The target is a nucleotide-binding universal stress protein of the UspA family, from Alphaproteobacteria.

Target sequence: MYHDILVALDLEDPSDVSHTLPAAIHQTQASGARLHAMTVLPSFGMSIVGQYFPPGYEKDLADKVMRQLKDSVRPHLPEGLDVHFAVGEGNVYEAVLTVARRTNADLIVIGAHRPELKDYLLGPNAARVVRHADTSVLVVRPDE

Starting minibinder: SRRREEEFERAVLEGFRRAIEAYERGGLSDEEARIAIAWAELYSDKPEFREAVEEARRILRER

Computed backbone of the complex, before any changes:
Amino acid sequence: MYHDILVALDLEDPSDVSHTLPAAIHQTQASGARLHAMTVLPSFGMSIVGQYFPPGYEKDLADKVMRQLKDSVRPHLPEGLDVHFAVGEGNVYEAVLTVARRTNADLIVIGAHRPELKDYLLGPNAARVVRHADTSVLVVRPDE
Amino acid sequence: SRRREEEFERAVLEGFRRAIEAYERGGLSDEEARIAIAWAELYSDKPEFREAVEEARRILRER
Repeated sequence: MYHDILVALDLEDPSDVSHTLPAAIHQTQASGARLHAMTVLPSFGMSIVGQYFPPGYEKDLADKVMRQLKDSVRPHLPEGLDVHFAVGEGNVYEAVLTVARRTNADLIVIGAHRPELKDYLLGPNAARVVRHADTSVLVVRPDE
Repeated sequence: SRRREEEFERAVLEGFRRAIEAYERGGLSDEEARIAIAWAELYSDKPEFREAVEEARRILRER
């Protein structure tokens, strides 16, 4: 029985909306848990790329990603299920673990995100979350 | 305001283009160019951004 469930979504991966998110919703309903949904702003930590962008770009990017996250998740929520939304920044697996601690999650739900043309069972971010999480992790594999 | 937002977005597009020019000249790594592309893609509701992003992706594939 879980109390706080965190689902981490890559909004550029359709399998996260089609498979990972529904799996998290199912676990949330089964446990009567709170659902937290997150994505990670694509960034490279401290980067000289930021020198080319106007002041305030970081807040504007974060606002756009938060809007995109809400728009991707809300249509799939059953009636009466509220979701807390979060946007992490930086290294993907570290951001997921940071948000999990902040929300007191006791289950992390992530997609497998297998590398293209590889025989690996897990993508590198999913594998690192499994390795380093203090909680249970549900790794969702899309239908083939 | 709409005018201030348009000026900000124009500055974002100009910054993105300069980042890709720097990449072509060896001033940014492949990974730094990918970050710039990912940031610019968040503005892809605007056709000018979509076009610039597609051009940048082509440059990255060829380099």

Nothing was measured in a lab: every structure and every outcome described here is a computer prediction.

## Candidate 1: Ala19Ile and Glu32Ile

In the binder's first helix, Ala19 lay against target Tyr52; in its second, Glu32 touched target Ile48 and Val49. When both became isoleucine, computed binding held steady. Ile19 reached target Val49 and Phe53 as well, but Ile32 only grazed Val49, and binder Ala22 and Leu28 left Tyr52. Gains and losses may have cancelled, and neither swap was kept.

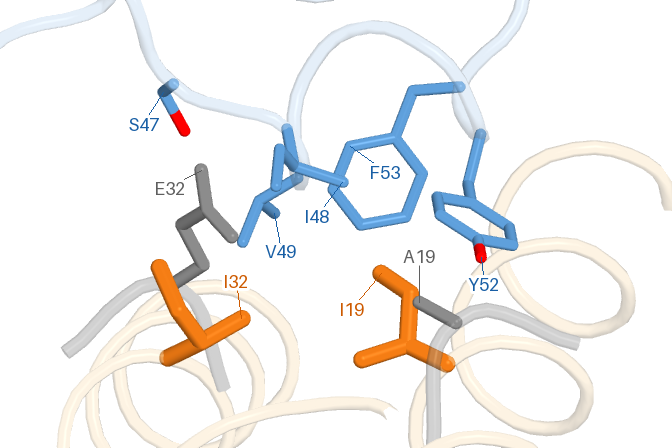
Ala19Ile and Glu32Ile near target Ile48, Val49, Tyr52 and Phe53, with old side chains gray, new ones orange and target residues blue. Dashes in these pictures mark polar contacts in a single prediction; a bond that most other predictions lack is treated as absent in the text.

## Candidate 2: Leu42Thr

Leu42, in the binder's second helix, rested on target Leu61 and Val65. With the smaller, polar threonine, the modelled interface was no better or worse. Thr42 kept both contacts and formed a backbone hydrogen bond with target Gln68, suggesting that leucine's full bulk was unnecessary.

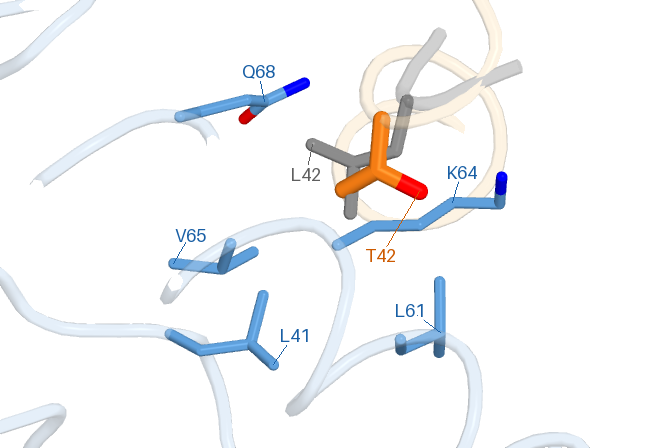
Leu42Thr beside target Leu61, Lys64, Val65 and Gln68.

## Candidate 3: Tyr43Gln

Binder Tyr43 hydrogen-bonded to target Asp60 and leaned on Leu61 and Lys64. Glutamine in its place left computed binding about level. Gln43 gave up those contacts for target Tyr57, which binder Val12 and Trp39 also engaged in new ways, perhaps making up the loss.

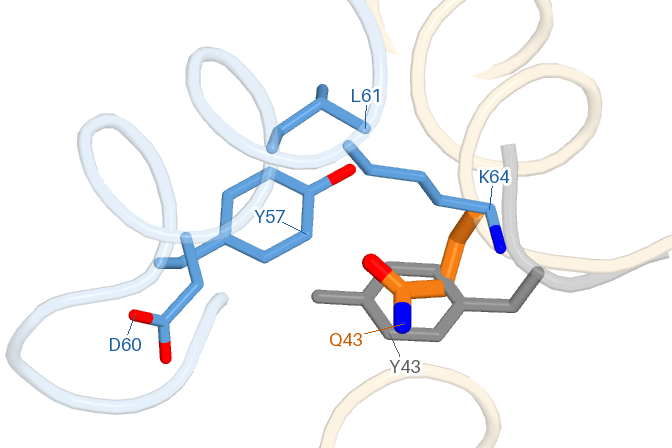
Tyr43Gln with target Tyr57, Asp60, Leu61 and Lys64.

## Candidate 4: Phe8Leu

The ring of binder Phe8, in the first helix, covered target Pro54, Gly56, Tyr57 and Asp60. Shrinking it to leucine made little difference to the modelled interface. Leu8 retained only Pro54 and Asp60, so a smaller hydrophobic group apparently sufficed.

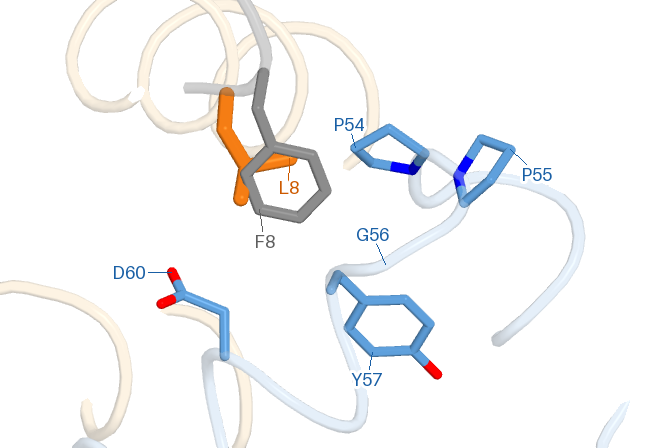
Phe8Leu against target Pro54, Gly56, Tyr57 and Asp60.

## Candidate 5: Ala36Gly

Ala36, in the binder's second helix, just brushed target Val49 and Phe53. Computed binding hardly moved when it became glycine. Gly36 sat equally lightly on them while other contacts reshuffled, so the missing methyl group had probably contributed little.

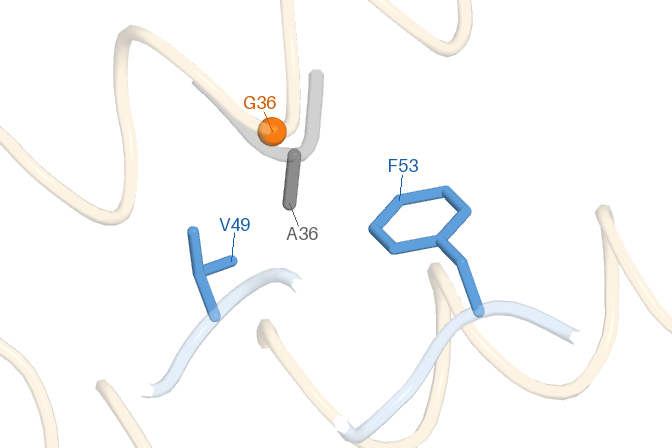
Ala36Gly near target Val49 and Phe53.

## Candidate 6: Trp39Phe

Binder Trp39, in the second helix, hydrogen-bonded to the backbone of target Pro42 and touched Ser43, Val49, Gly50, Phe53, Tyr57 and Leu61. With phenylalanine there, the modelled interface fared much the same. Phe39 lost the hydrogen bond but nestled among target Phe44, Val49, Phe53 and Leu61, and binder Ile35 reached Val49. Tryptophan's many contacts seemed replaceable, and the starting sequence remained the working design.

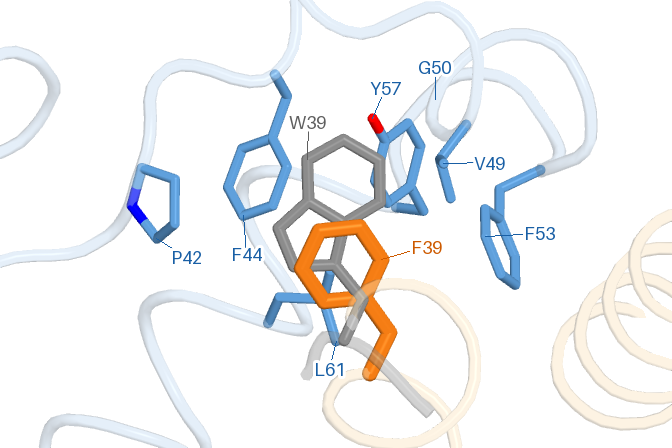
Trp39Phe among target Pro42, Phe44, Val49, Phe53, Tyr57 and Leu61.

## Candidate 7: Leu42Val

Binder Leu42, the partner of target Leu61 and Val65, was shortened to valine. No real change in computed binding followed. Val42 held both neighbours, added target Lys64 and, like threonine, made a backbone hydrogen bond with Gln68. A short, branched side chain appeared adequate whether polar or not.

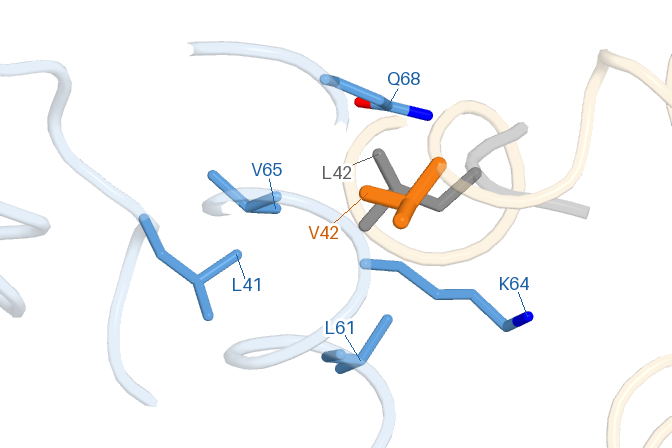
Leu42Val beside target Leu61, Lys64, Val65 and Gln68.

## Candidate 8: Gly15Tyr

Gly15, in the binder's first helix, made only glancing contact with target Tyr52 before it was swapped for tyrosine. The modelled interface deteriorated sharply. No reliable binding arrangement emerged, so the new contacts could not be read. Glycine may have let the helix lie close to the target, leaving no space for a ring.

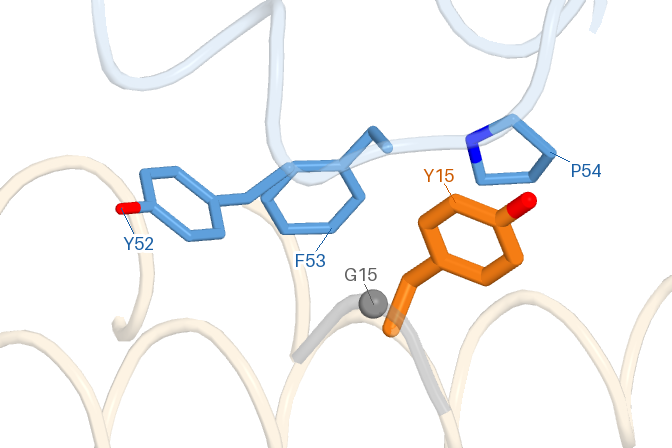
Gly15Tyr near target Tyr52, Phe53 and Pro54.

## Candidate 9: Leu42Met

This candidate put flexible methionine where binder Leu42 met target Leu61 and Val65. Computed binding was essentially unchanged. Met42 touched both and also target Lys64, while binder Tyr43 slipped off Leu61. The position seemed indifferent to side-chain shape, and leucine stayed.

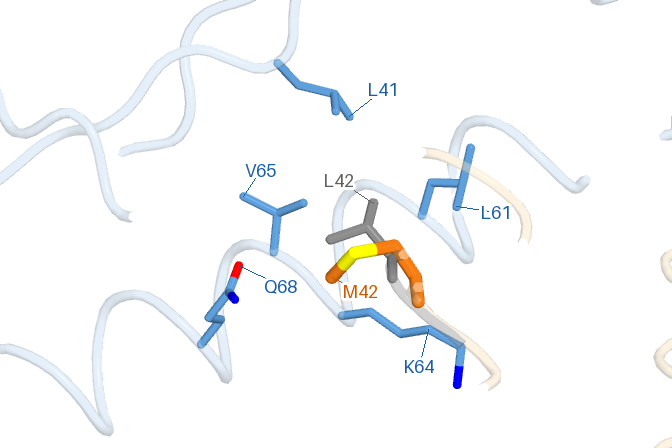
Leu42Met beside target Leu61, Lys64, Val65 and Gln68.

## Candidate 10: Val12Met and Trp39Ala

Binder Val12, in the first helix, sat on target Phe53 and Pro54, while Trp39 spanned the surface from target Pro42 to Leu61. They became methionine and alanine, and the modelled interface improved. Met12 kept valine's partners, Ala39 touched target Phe44, Phe53 and Leu61, and binder Ile35 gained Val49.

Removing the large ring may have let the helices settle closer, or the longer methionine may have fitted better. Neither swap was tested alone, so the credit could not be divided. Both entered the working design.

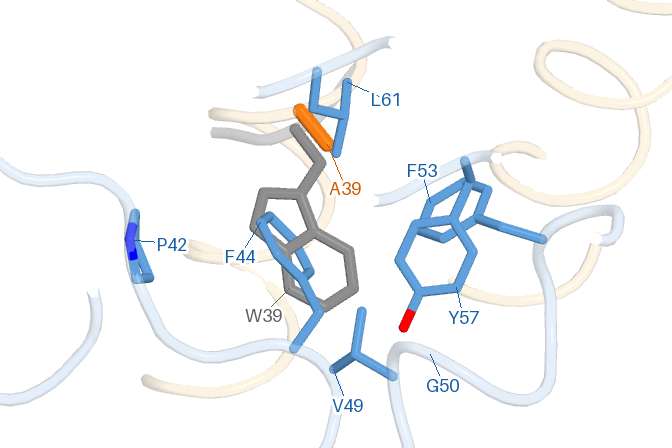
Trp39Ala among target Pro42, Phe44, Val49, Phe53, Tyr57 and Leu61.

## Candidate 11: Ile35Val

In the working design's second helix, Ile35 touched target Pro42, Phe44 and Val49. Trimming it to valine left computed binding roughly where it was. Val35 reached only Phe44, which hinted that isoleucine had been getting little from its other contacts.

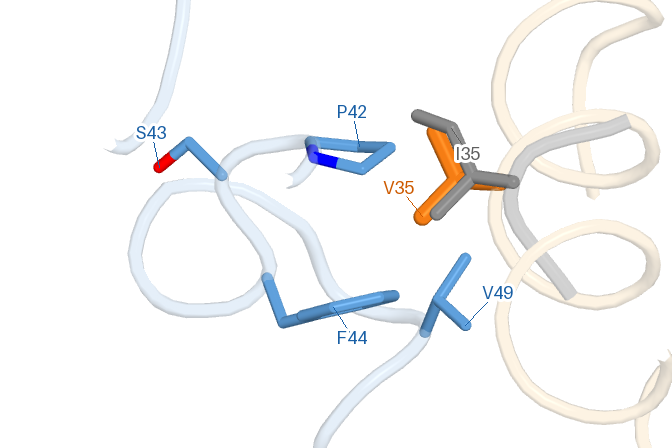
Ile35Val near target Pro42, Ser43, Phe44 and Val49.

## Candidate 12: Ala11Arg and Tyr43Ile

Binder Ala11, in the first helix, touched target Pro54, and Tyr43 bonded to target Asp60 while lying along Leu61 and Lys64. With arginine and isoleucine in their places, computed binding went down.

Arg11 still met Pro54, but Ile43 traded tyrosine's contacts for backbone hydrogen bonds with target Lys64 and Gln68. Binder Phe8 moved from target Pro54, Gly56 and Tyr57 to Leu61. The binder seemed to have shifted, and new salt bridges from its Glu5 and Glu9 to Lys64 did not compensate. Either swap could have been responsible, and both were dropped.

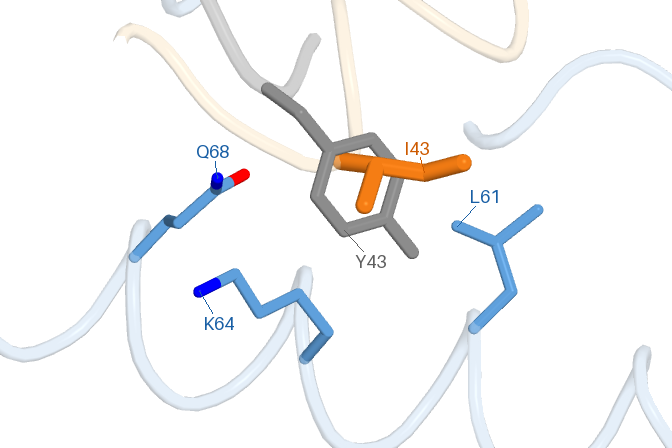
Tyr43Ile near target Leu61, Lys64 and Gln68, with the old binder laid onto the new pose.

## Candidate 13: Ala19Trp

Binder Ala19, still resting on target Tyr52, was enlarged to tryptophan. Computed binding went down steeply. Trp19 touched target Val49, Tyr52 and Phe53, but binder Ala22 lost Tyr52, and Glu32 and Ile35 lost Val49. Isoleucine had been tolerated here in a paired swap, so the much larger ring probably wedged neighbouring residues away from the target.

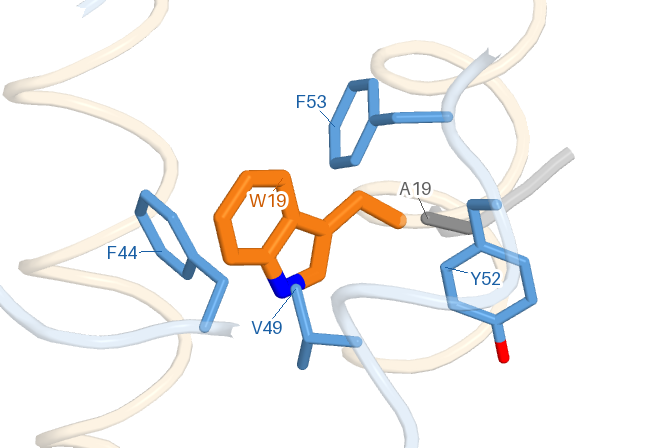
Ala19Trp among target Phe44, Val49, Tyr52 and Phe53.

## Candidate 14: Arg18Leu

Arg18, in the binder's first helix, lay against target Tyr52. The modelled interface neither improved nor deteriorated with leucine there. Leu18 made the same contact, suggesting that arginine's carbon chain had served as well as a hydrophobic residue and that its charge was dispensable.

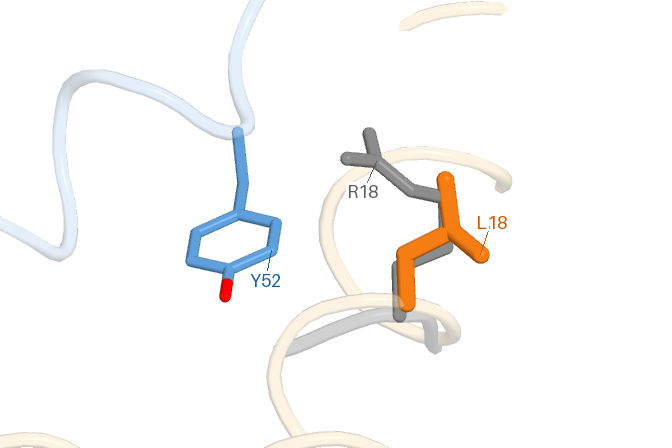
Arg18Leu against target Tyr52.

## Candidate 15: Ile35Leu

Binder Ile35, facing target Pro42, Phe44 and Val49, was exchanged for its isomer leucine. Computed binding went up. Leu35 had exactly the same partners, so the contacts alone did not explain the gain. Leucine branches farther from the backbone than isoleucine or valine and favors helices more, either of which might have helped. The swap joined the working design.

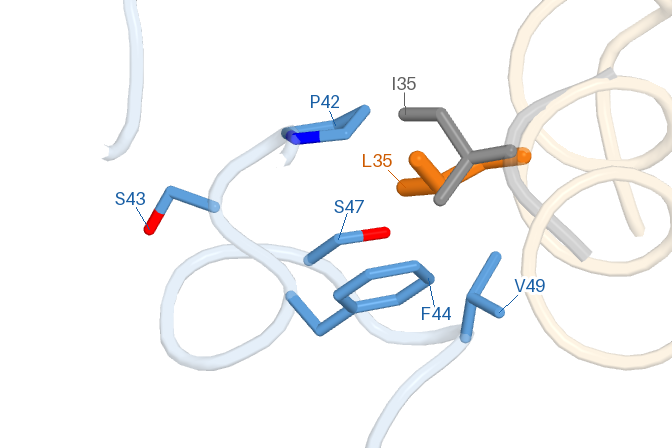
Ile35Leu near target Pro42, Phe44, Ser47 and Val49.

## Candidate 16: Glu5Arg

Glu5, early in the binder's first helix, had no lasting contact with the target. Reversing its charge with arginine improved the modelled interface. Arg5 formed a salt bridge with target Asp60, which glutamate would have repelled. That pairing likely outweighed the nearby positive charge of target Lys64, and Arg5 was carried forward.

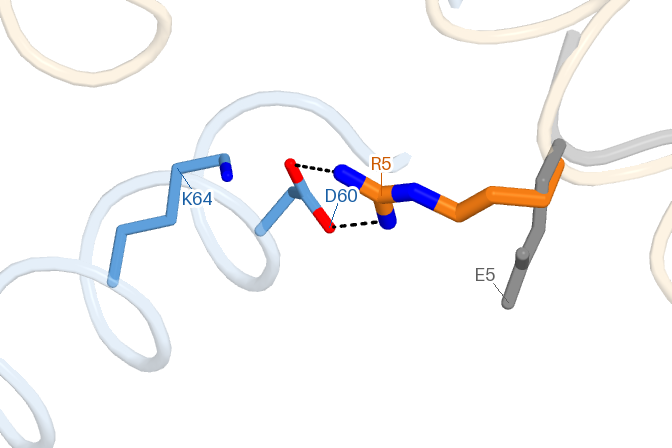
Glu5Arg near target Asp60 and Lys64.

## Candidate 17: Ala22Asp

Binder Ala22, late in the first helix, touched target Tyr52. Aspartate there had no clear effect on computed binding. Asp22 kept the contact and hydrogen-bonded to Tyr52, as did binder Arg18 to that residue's backbone. Such bonds may merely have replaced bonds to water, and the swap was left out.

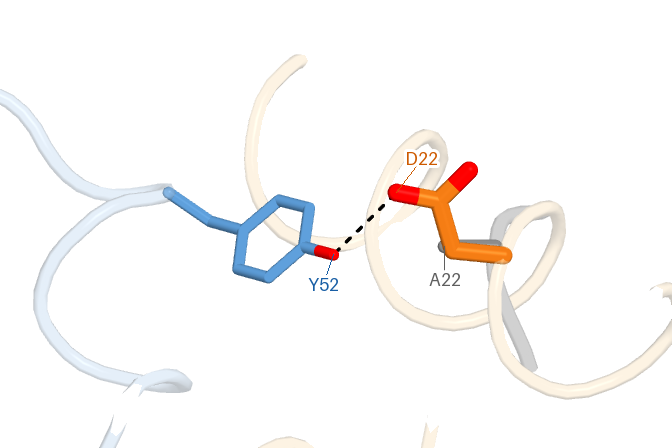
Ala22Asp beside target Tyr52.

## Candidate 18: Glu41Lys

Glu41, in the binder's second helix, sat close to the like charge of target Glu12. When it became lysine, the modelled interface stayed about the same. Lys41 did form a salt bridge with Glu12, but the pair may have been too exposed to water to matter. The working design kept glutamate.

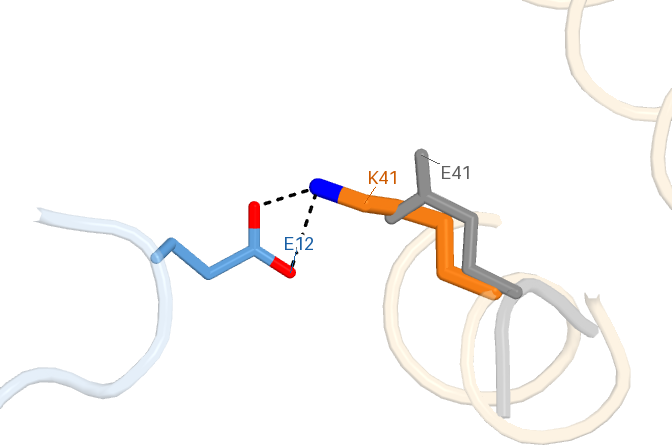
Glu41Lys near target Glu12.

## The resulting design

The best design was candidate 16, carrying Glu5Arg, Val12Met, Ile35Leu and Trp39Ala. Its computed binding was far above that of the starting sequence, and its interface was predicted with confidence.

Final sequence: SRRRREEFERAMLEGFRRAIEAYERGGLSDEEARLAIAAAELYSDKPEFREAVEEARRILRER

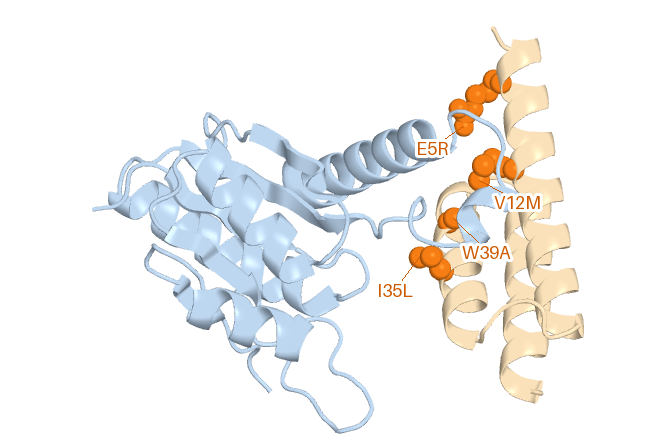
The final complex, with the target pale blue, the binder pale orange and the side chains that differ from the start as orange spheres.

## What this target wants

The predictions favor a binder that covers the target's hydrophobic surface with modestly sized side chains. On the first helix, binder Phe8, Ala11 and Met12 gather around target Pro54, with Met12 also on Phe53, while positions 18, 19 and 22 meet Tyr52. On the second, leucine is preferred at 35, against target Pro42, Phe44 and Val49. Alanine at 39, facing Phe44, Phe53 and Leu61, is favored together with methionine at 12. At the polar edge, arginine at binder position 5 suits target Asp60.

The models leave room for choice elsewhere. Binder position 42 accepts leucine, methionine, valine or threonine against target Leu61 and Val65, position 43 accepts tyrosine or glutamine, and leucine can stand in at 8 or 18.

They argue most strongly against large rings near target Tyr52, namely tyrosine at binder position 15 or tryptophan at 19, and also against combining Arg11 with Ile43. Extra polar bonds from binder positions 22 and 41 bring no predicted gain, so a new contact alone is not enough to make a swap worth keeping.